Edits to a nanobody against an Ignavibacteriota nucleotidyltransferase, step by step

The target is a nucleotidyltransferase from Ignavibacteriota; the sequence used may be one domain of it.

Target sequence: MAEIPDNVKNIIEKLISKLEINQIRIDKAILFGSYAEGKYDEWSDIDLALVSKDFSGSRFYDNLKVLDAALDIDSGISPMTYLPDDFTPDNLFVRDILRKGIQIR
Starting nanobody sequence: QVQLVESGGGLVQAGGSLRLSCTASGRTSSIDEMAWFRQAPGKEREFLATVPYIRDKTYYMDSVKGRFTISRDKGKNTVYLQMDSLKPEDTAVYYCTAALAGSYNKYYWGQGTQVTVSS

Backbone model:
């Protein structure tokens, strides 16, 4: 099985730690997109689904908070934020993440 | 495909009010959140307010809380931004945006509408 680059794992773990310091507990973190499919290069975004009951439920607001937390870590993080109730296979995009993604947490 | 058209911008005196509208057209049944942003000259685009469709609950940045009110008309796929107690610092191009269910990081943006607040 192709593995995630160590630096990408480290970036994700740093982000999760910073979010948790800021009172956003991450229930699930799932890497998807080019890194999960082994088709990445040095310019690829880190596509990351984050699930937390501490999110507000606004995609615009929650994504902004994640990007603010990532400011000193990596500007290539492309977050998708979800409440647990919204992260279900009924959503076809979530279904693809669950099927093809690599769960980090 | 979704198209967004903003209206209601213009010139207003400090302390005045404006009401912005944004109407979505096209494949609007998959929209699950609409929001307002603004961009002042020489500055980065700034998030202001949002209303998710599922929860129908509004969120505001502190810079506009208490002065701006976001609302929507579910029947018309329209979101409004009521702007009261306007300041010269509110001068910017105001953008409407929509997020679609089932699409990550794909947002549709309007052309923007200019708001100018004179002292």
């Amino acid at each position: 099985m192709a593995e995630i680059p160590d630096n990408v794992k480290n970036i994700i773990e740093k982000l999760i730690s910073k979010l948790e310091i800021n009172q956003i507990r991450i229930d699930k973190a799932i890497l998807f997109g080019s890194y999960a499919e082994g088709k990445y290069d040095e310019w690829s975004d880190i596509d990351l689904a984050l699930v937390s009951k501490d999110f507000s439920g606004s995609r615009f607001y929650d994504n902004l908070k994640v990007l603010d937390a990532a400011l000193d870590i990596d500007s290539g993080i492309s977050p998708m934020t979800y409440l647990p109730d919204d992260f279900t296979p009924d959503n076809l995009f979530v279904r693809d993440i669950l099927r093809k993604g690599i769960q980090i947490r | 495909q979704v198209q967004l058209v903003e209206s209601g911008g213009g010139l207003v005196q400090a302390g005045g009010s404006l009401r912005l509208s944004c109407t979505a057209s096209g494949r609007t049944s998959s929209i699950d959140e609409m929001a307002w942003f603004r961009q002042a000259p020489g500055k980065e685009r700034e998030f202001l307010a949002t209303v998710p469709y599922i929860r129908d609950k509004t969120y505001y940045m502190d810079s506009v809380k208490g002065r701006f009110t976001i609302s929507r008309d579910k029947g018309k796929n329209t979101v409004y931004l009521q702007m009261d107690s306007l300041k010269p610092e509110d001068t910017a191009v105001y953008y409407c945006t929509a997020a679609l269910a089932g699409s990550y990081n794909k947002y549709y943006w309007g052309q923007g509408t200019q708001v100018t607040v004179s002292s």

Every structure and every change in binding described here was computed, not measured, so whether any of these designs really binds is unknown. Residues are numbered straight along each chain, not by an antibody scheme.

The first edit was S103F, in CDR3 of the nanobody. Ser103 sat at the rim of the interface, only just within reach of the target's Arg59. Predicted affinity stayed about level, so the parent was kept. Phe103 also only grazed Arg59, and a few contacts elsewhere thinned out, including those of the binder's Glu33 and Ala99 with Arg59. A large aromatic ring probably adds little where it finds no surface to cover.

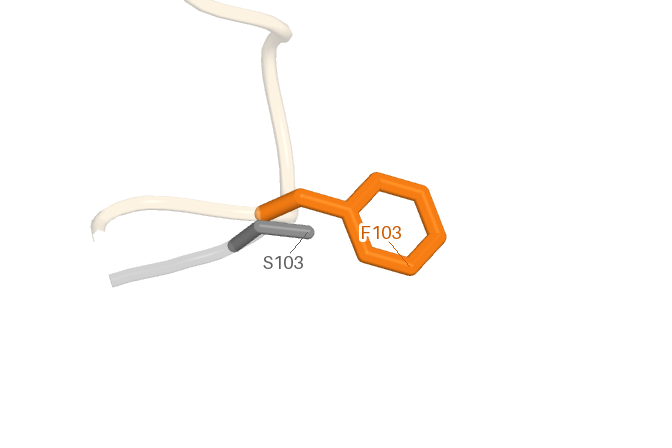
S103F in close-up, with the old side chain in gray and the new one in orange; blue marks target residues in these views, but none is close enough to be drawn here. Only one of the repeated predictions is pictured each time, with dashes for its possible hydrogen bonds; the text follows the consensus of the predictions, so the two can differ.

The next step was E33Q, in CDR1. The parent's Glu33 hydrogen-bonded to the target's Ser58 and to the backbone of its Arg59, and lay against Ser58, Arg59 and Phe60. Computed binding went down, and the parent stayed. The model no longer gave a reliable arrangement of the complex, so there are no new contacts to read. Gln is almost the same size as Glu but uncharged, so the likely loss is the negative charge beside a positively charged arginine.

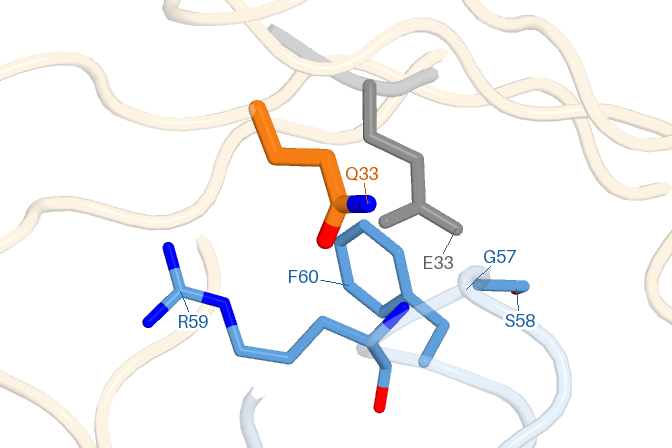
E33Q in close-up, with the target's Gly57, Ser58, Arg59 and Phe60.

Y104H came next, in CDR3. In the parent, Tyr104 rested on the target's Met80. This variant was predicted to bind about as well as the parent and was not carried forward. His104 kept the Met80 contact and added the target's Phe32 and Phe93, while contacts by the binder's Glu33, Met61 and Ala99 were lost elsewhere. Those gains and losses may simply have offset each other.

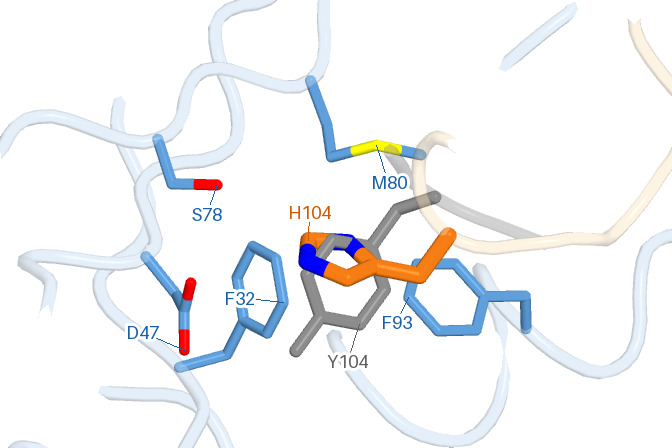
Y104H in close-up, with the target's Phe32, Asp47, Ser78, Met80 and Phe93.

A35K changed a small CDR1 residue whose side chain lay against the target's Phe60. The variant ranked lower, and the parent was unchanged. No dependable placement came out of the model, so the new contacts are unknown. A long, charged lysine is probably too big, and too polar, for a spot where alanine fits against an aromatic ring.

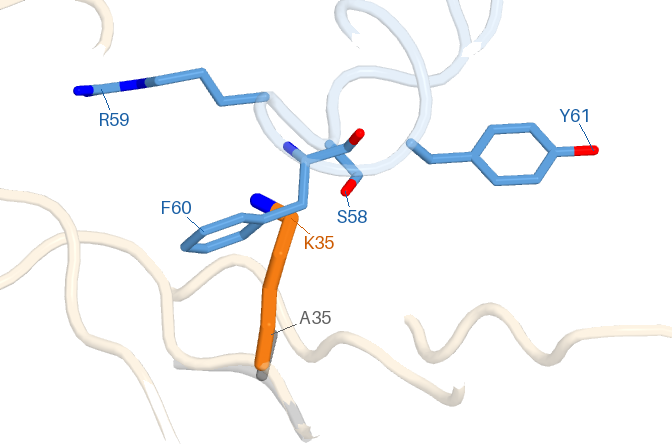
A35K laid onto the earlier design's pose, with the target's Ser58, Arg59, Phe60 and Tyr61.

A101R/G102Q changed two neighbors in CDR3. Ala101 came only marginally near the target's Arg59, and Gly102 only marginally near its Phe93. The pair brought a predicted gain and became the new parent. The backbone of Arg101 now hydrogen-bonded to the target's Asn91, and the Gln102 side chain bonded to the backbone of Leu92. The binder's Tyr104 also gained a backbone hydrogen bond to Arg59, although Tyr107 lost its bond to Asn63. The added polar contacts plausibly explain the gain, but the two edits were not separated.

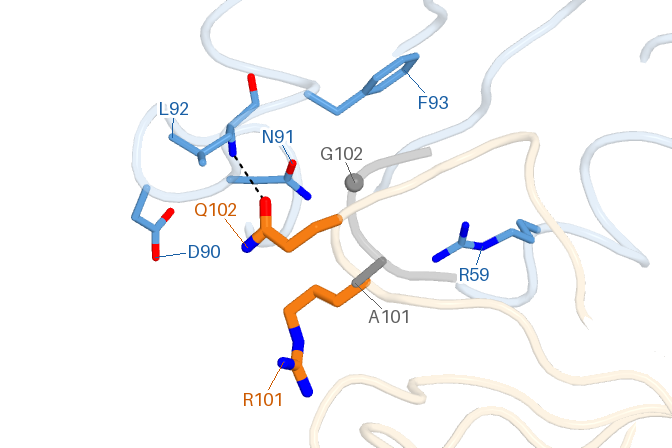
A101R/G102Q in close-up, with the target's Arg59, Asp90, Asn91, Leu92 and Phe93.

The following step combined T50H/A99H/S103D/Y104I. In the parent, Thr50 lightly touched the target's Ser58 and Phe60, Ala99 lay on Arg59 and Phe60, and Ser103 made a backbone hydrogen bond to Arg59. Tyr104 was by now a hub, reaching Arg59, Asn63, Met80, Tyr82 and Phe93 and hydrogen-bonding to Asn63 and Thr81. Computed binding went down sharply, and all four edits were dropped. The complex had no trustworthy pose. Isoleucine cannot make the side-chain hydrogen bonds of tyrosine, which may have contributed, but the blame cannot be divided among the four.

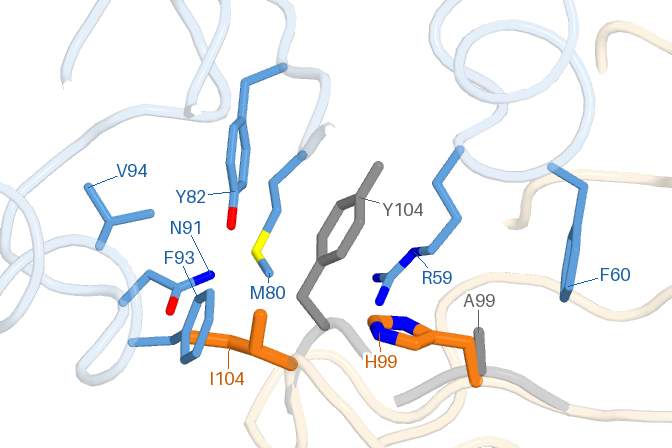
Y104I and A99H laid onto the earlier design's pose, with the target's Arg59, Phe60, Met80, Tyr82, Asn91, Phe93 and Val94.

D32V/E33Y/P52T/Y104Q was another group of four. Asp32 formed a salt bridge with the target's Arg59, Glu33 held Ser58 and the Arg59 backbone, Pro52 lay on Ser58, and Tyr104 filled the same hub as before. The result was a large predicted loss, so the parent stood. Again the model settled on no reliable pose. The group removed two negative charges near Arg59, a plausible cost, though the step cannot show which edit mattered most.

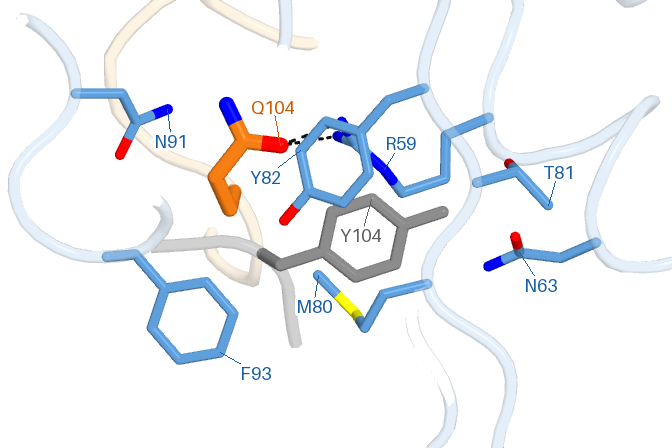
Y104Q in close-up, with the target's Arg59, Asn63, Met80, Thr81, Tyr82, Asn91 and Phe93.

P52V was a single edit in CDR2, where Pro52 rested on the target's Ser58. It was predicted to bind better and was carried forward. Val52 touched the same serine, and the binder's Tyr107 picked up a contact with Arg59. The contacts at position 52 itself hardly changed, so they do not really explain the gain.

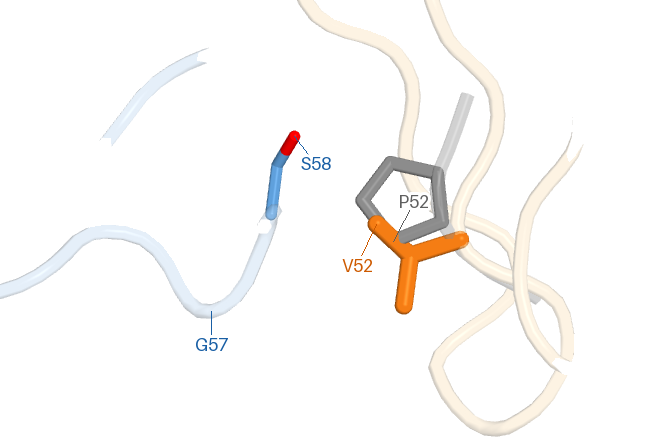
P52V in close-up, with the target's Gly57 and Ser58.

R55G/Y104W paired a CDR2 edit with a CDR3 edit. Arg55 made a salt bridge with the target's Asp86 and lay against Leu83; Tyr104 still held its wide set of contacts and hydrogen bonds. Predicted affinity decreased, and neither edit was kept. Gly55 had no lasting contact with the target, and Trp104 kept only Met80 and Phe93. The likely cost is the lost salt bridge together with the lost tyrosine hydrogen bonds, in proportions this step cannot settle.

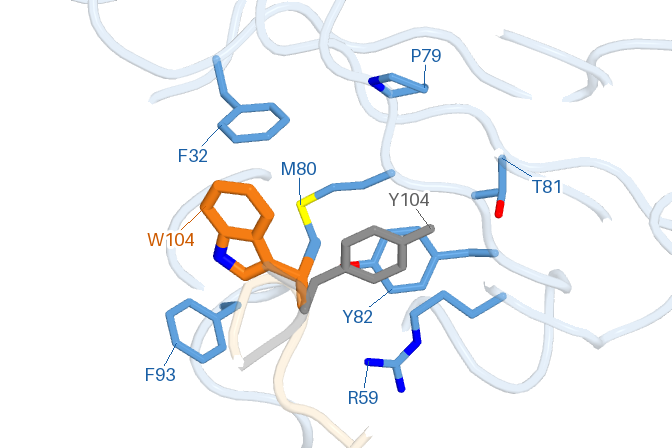
Y104W in close-up, with the target's Phe32, Arg59, Pro79, Met80, Thr81, Tyr82 and Phe93.

Y59L, in CDR2, replaced a tyrosine that hydrogen-bonded to the backbone of the target's Ser56 and lay over Ser56, Ser58 and Tyr61. Computed binding went up, and Leu59 joined the parent. The new side chain kept only the contact with Tyr61, while the binder's Lys57 took up a hydrogen bond to the Ser56 backbone. Greasy leucine probably suits the aromatic Tyr61, and Lys57 may make up for the lost hydrogen bond.

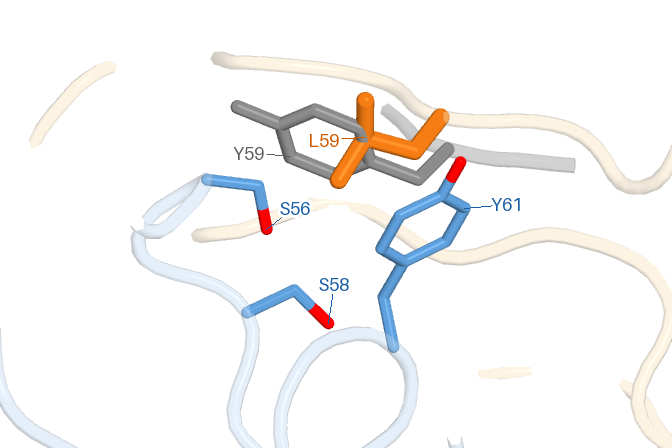
Y59L in close-up, with the target's Ser56, Ser58 and Tyr61.

R101Y returned to one of the CDR3 residues changed earlier. In the parent, Arg101 made a salt bridge with the target's Asp90 and a backbone hydrogen bond to Asn91. The variant ranked level with the parent, which stayed as it was. Tyr101 kept the backbone bond and lay against Asn91, but gave up the salt bridge. That suggests the arginine's charge is not essential here, perhaps because the backbone bond does not depend on it.

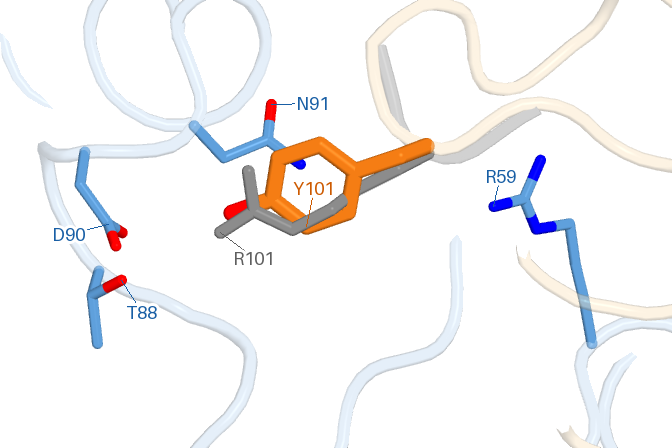
R101Y in close-up, with the target's Arg59, Thr88, Asp90 and Asn91.

D32T tested CDR1 position 32 alone. Asp32 had the salt bridge with the target's Arg59. There was no clear change in predicted affinity, and the edit was not carried forward. Thr32 scarcely reached Arg59, but the binder's Glu33 gained contact with that arginine and Tyr104 with Asn63. These small gains may have covered the loss of the salt bridge.

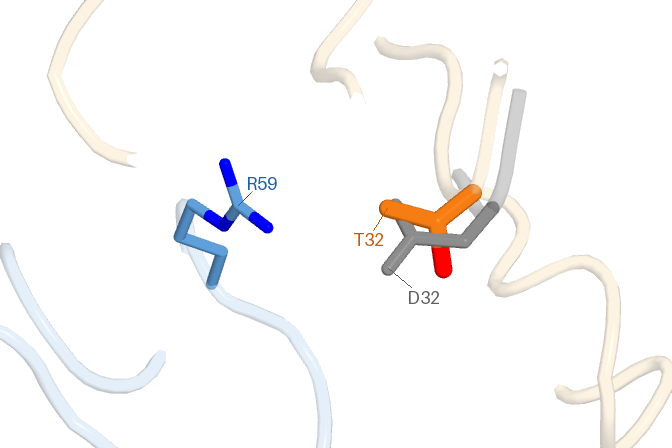
D32T in close-up, with the target's Arg59.

D32Q put a longer polar side chain in the same place, again at the expense of the salt bridge with the target's Arg59. It too came out about even, and Asp32 remained in the parent. Gln32 had only a faint contact with Arg59, and Glu33 again moved onto that residue. With two neutral replacements both level, the salt bridge appears to be worth little overall.

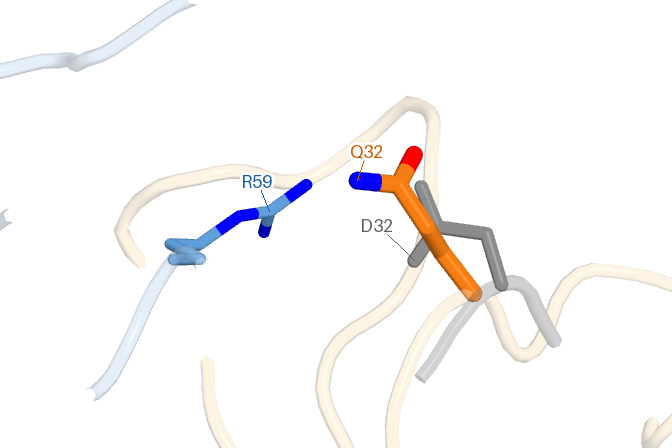
D32Q in close-up, with the target's Arg59.

T50R changed a CDR2 residue that just touched the target's Ser58 and Phe60. This single edit caused a large predicted loss, and the parent kept Thr50. No believable pose emerged. Arginine is much larger than threonine and carries a charge, so it probably does not fit at this closely packed point.

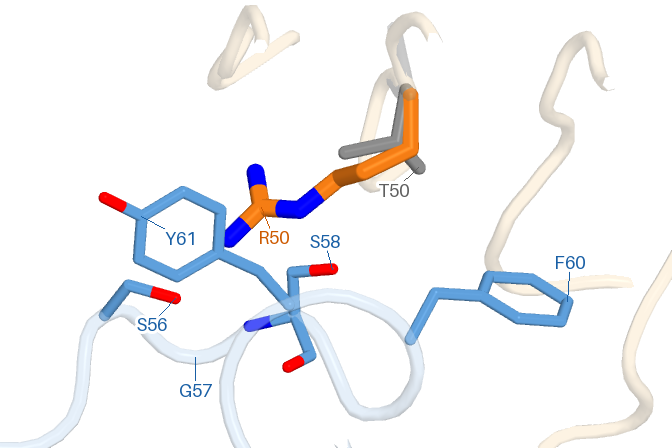
T50R laid onto the earlier design's pose, with the target's Ser56, Gly57, Ser58, Phe60 and Tyr61.

D32F went back to position 32, where Asp32 still made its salt bridge with the target's Arg59. This variant ranked higher and became the parent. Phe32 lay against both Arg59 and Asp86, and the binder's Arg101 gained a backbone hydrogen bond to Arg59, although Ala99, Tyr104 and Tyr107 each lost a contact with it. A broad aromatic face can stack on arginine, which Thr and Gln could not do, and that may be the advantage.

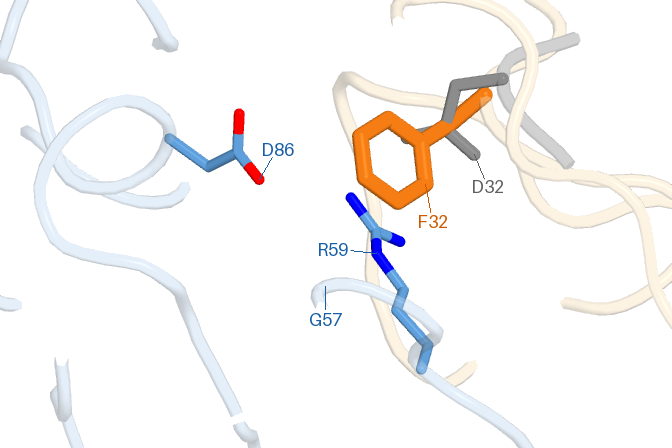
D32F in close-up, with the target's Gly57, Arg59 and Asp86.

E33L/L59D/R101Y/Y104W changed four positions at once. Glu33 held the target's Ser58 and the Arg59 backbone, Leu59 lay on Tyr61, Arg101 combined its Asp90 salt bridge with backbone bonds to Arg59 and Asn91, and Tyr104 hydrogen-bonded to Thr81 among its many contacts. Predicted affinity fell by a wide margin, and the parent was retained. The model offered no dependable pose. Losing the charge at 33 while placing one against Tyr61 at 59 is a reasonable suspicion, but nothing here isolates it.

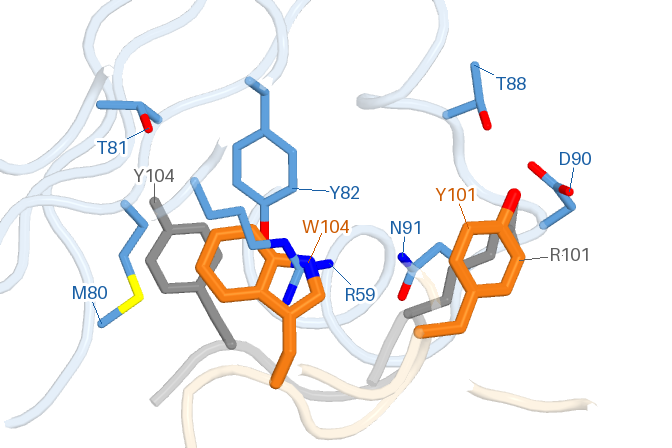
Y104W and R101Y laid onto the earlier design's pose, with the target's Arg59, Met80, Thr81, Tyr82, Thr88, Asp90 and Asn91.

F32Y/Y104E joined a conservative edit to a drastic one. Phe32 lay on the target's Arg59 and Asp86; Tyr104 touched Arg59, Met80, Thr81, Tyr82 and Phe93 and hydrogen-bonded to Thr81. The pair was predicted to bind worse, so neither edit was adopted. Tyr32 kept Arg59 and gained hydrogen bonds to Asp86 and the Gly57 backbone. Glu104 bonded to Asn91 but lost Met80 and Thr81, and the binder's Gln102 lost its bond to the Leu92 backbone. The losses around position 104 may outweigh the gains at 32, though the edits were not tried apart.

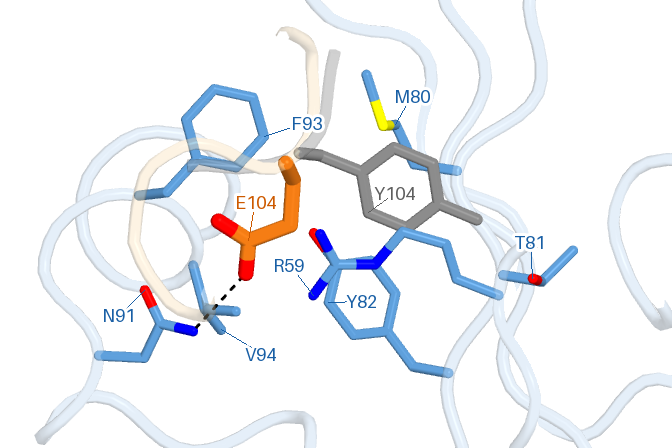
Y104E in close-up, with the target's Arg59, Met80, Thr81, Tyr82, Asn91, Phe93 and Val94.

R55K/Q102G was the next pair. Arg55 held the salt bridge with the target's Asp86, while Gln102 lay on Asn91 and hydrogen-bonded to the Leu92 backbone. Computed binding dropped heavily, and the parent was kept. Neither Lys55 nor Gly102 held a stable contact with the target, and Arg101 lost both its salt bridge with Asp90 and its backbone bond to Arg59. Losing polar contacts on both sides of the site probably hurt, but the share of each edit is unknown.

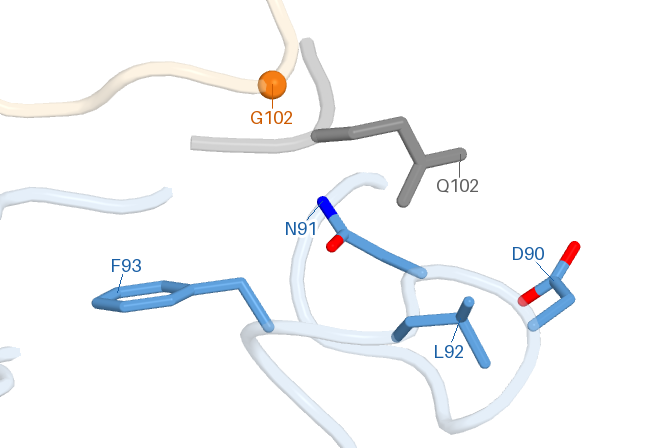
Q102G in close-up, with the target's Asp90, Asn91, Leu92 and Phe93.

T97R/L100I/S103F/Y107T altered four CDR3 positions. Thr97 and Tyr107 both lay on the target's Phe60, Leu100 made a backbone hydrogen bond to Arg59, and Ser103 barely met Arg59. The set gave a predicted gain and was carried forward whole. Arg97 and Thr107 stayed on Phe60, Ile100 kept its backbone bond, and Phe103 now reached Phe93. In exchange, Gln102 lost its contacts with Asn91 and the Leu92 backbone. The new pairing of aromatic rings at 103 may help, but no single edit can claim the gain.

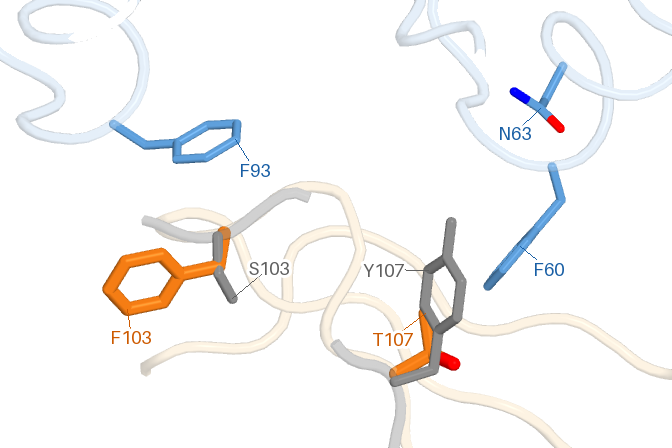
S103F and Y107T in close-up, with the target's Phe60, Asn63 and Phe93.

That last parent was the best design overall, with a large predicted gain over the starting nanobody. It carries D32F/P52V/Y59L/T97R/L100I/A101R/G102Q/S103F/Y107T.

Final nanobody sequence: QVQLVESGGGLVQAGGSLRLSCTASGRTSSIFEMAWFRQAPGKEREFLATVVYIRDKTLYMDSVKGRFTISRDKGKNTVYLQMDSLKPEDTAVYYCRAAIRQFYNKTYWGQGTQVTVSS

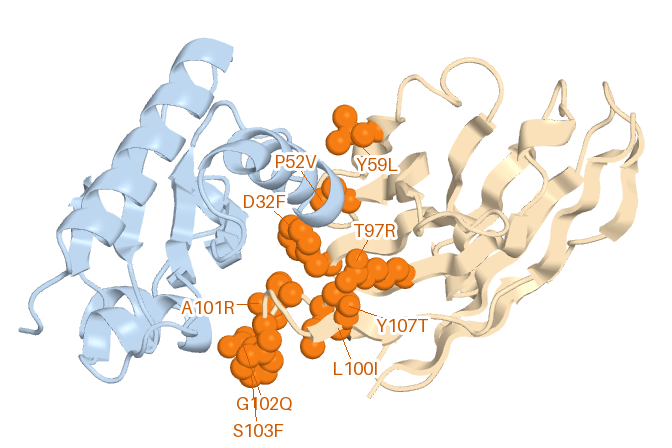
The whole final complex, with the target in pale blue, the nanobody in pale orange, and the side chains that differ from the start as orange spheres.

What the predictions favor is a binder built around the target's Ser58, Arg59 and Phe60. Position 33 wants glutamate: even the close mimic Gln lost alone, and Tyr and Leu appeared only in losing groups. Positions 35 and 50 want to stay small, as Ala and Thr; Lys35 and Arg50 each lost alone. That is a warning about those two positions, not about all charge near Phe60, since Arg97 touches the same ring in the best design.

Around that center, position 32 favors Phe over Asp, Thr or Gln, with Tyr unresolved because it was tried only alongside Y104E. Val at 52 and Leu at 59 each gained alone, while Asp at 59 belonged to a group that lost badly. Arg55 is worth keeping for its salt bridge with the target's Asp86, although Gly and Lys there were tested only with other edits.

On the CDR3 side, Tyr104 looks like the residue to protect, with its contacts to the target's Met80, Thr81 and Tyr82. His was neutral in the starting design, and every later replacement lost, always in company. Arg101 and Gln102 helped as a pair; Tyr at 101 did equally well alone, so the backbone bond to Asn91 may matter more than the arginine side chain. Phe103 was neutral alone and useful only within its group of four, so Arg97, Ile100, Phe103 and Thr107 are best treated as a set.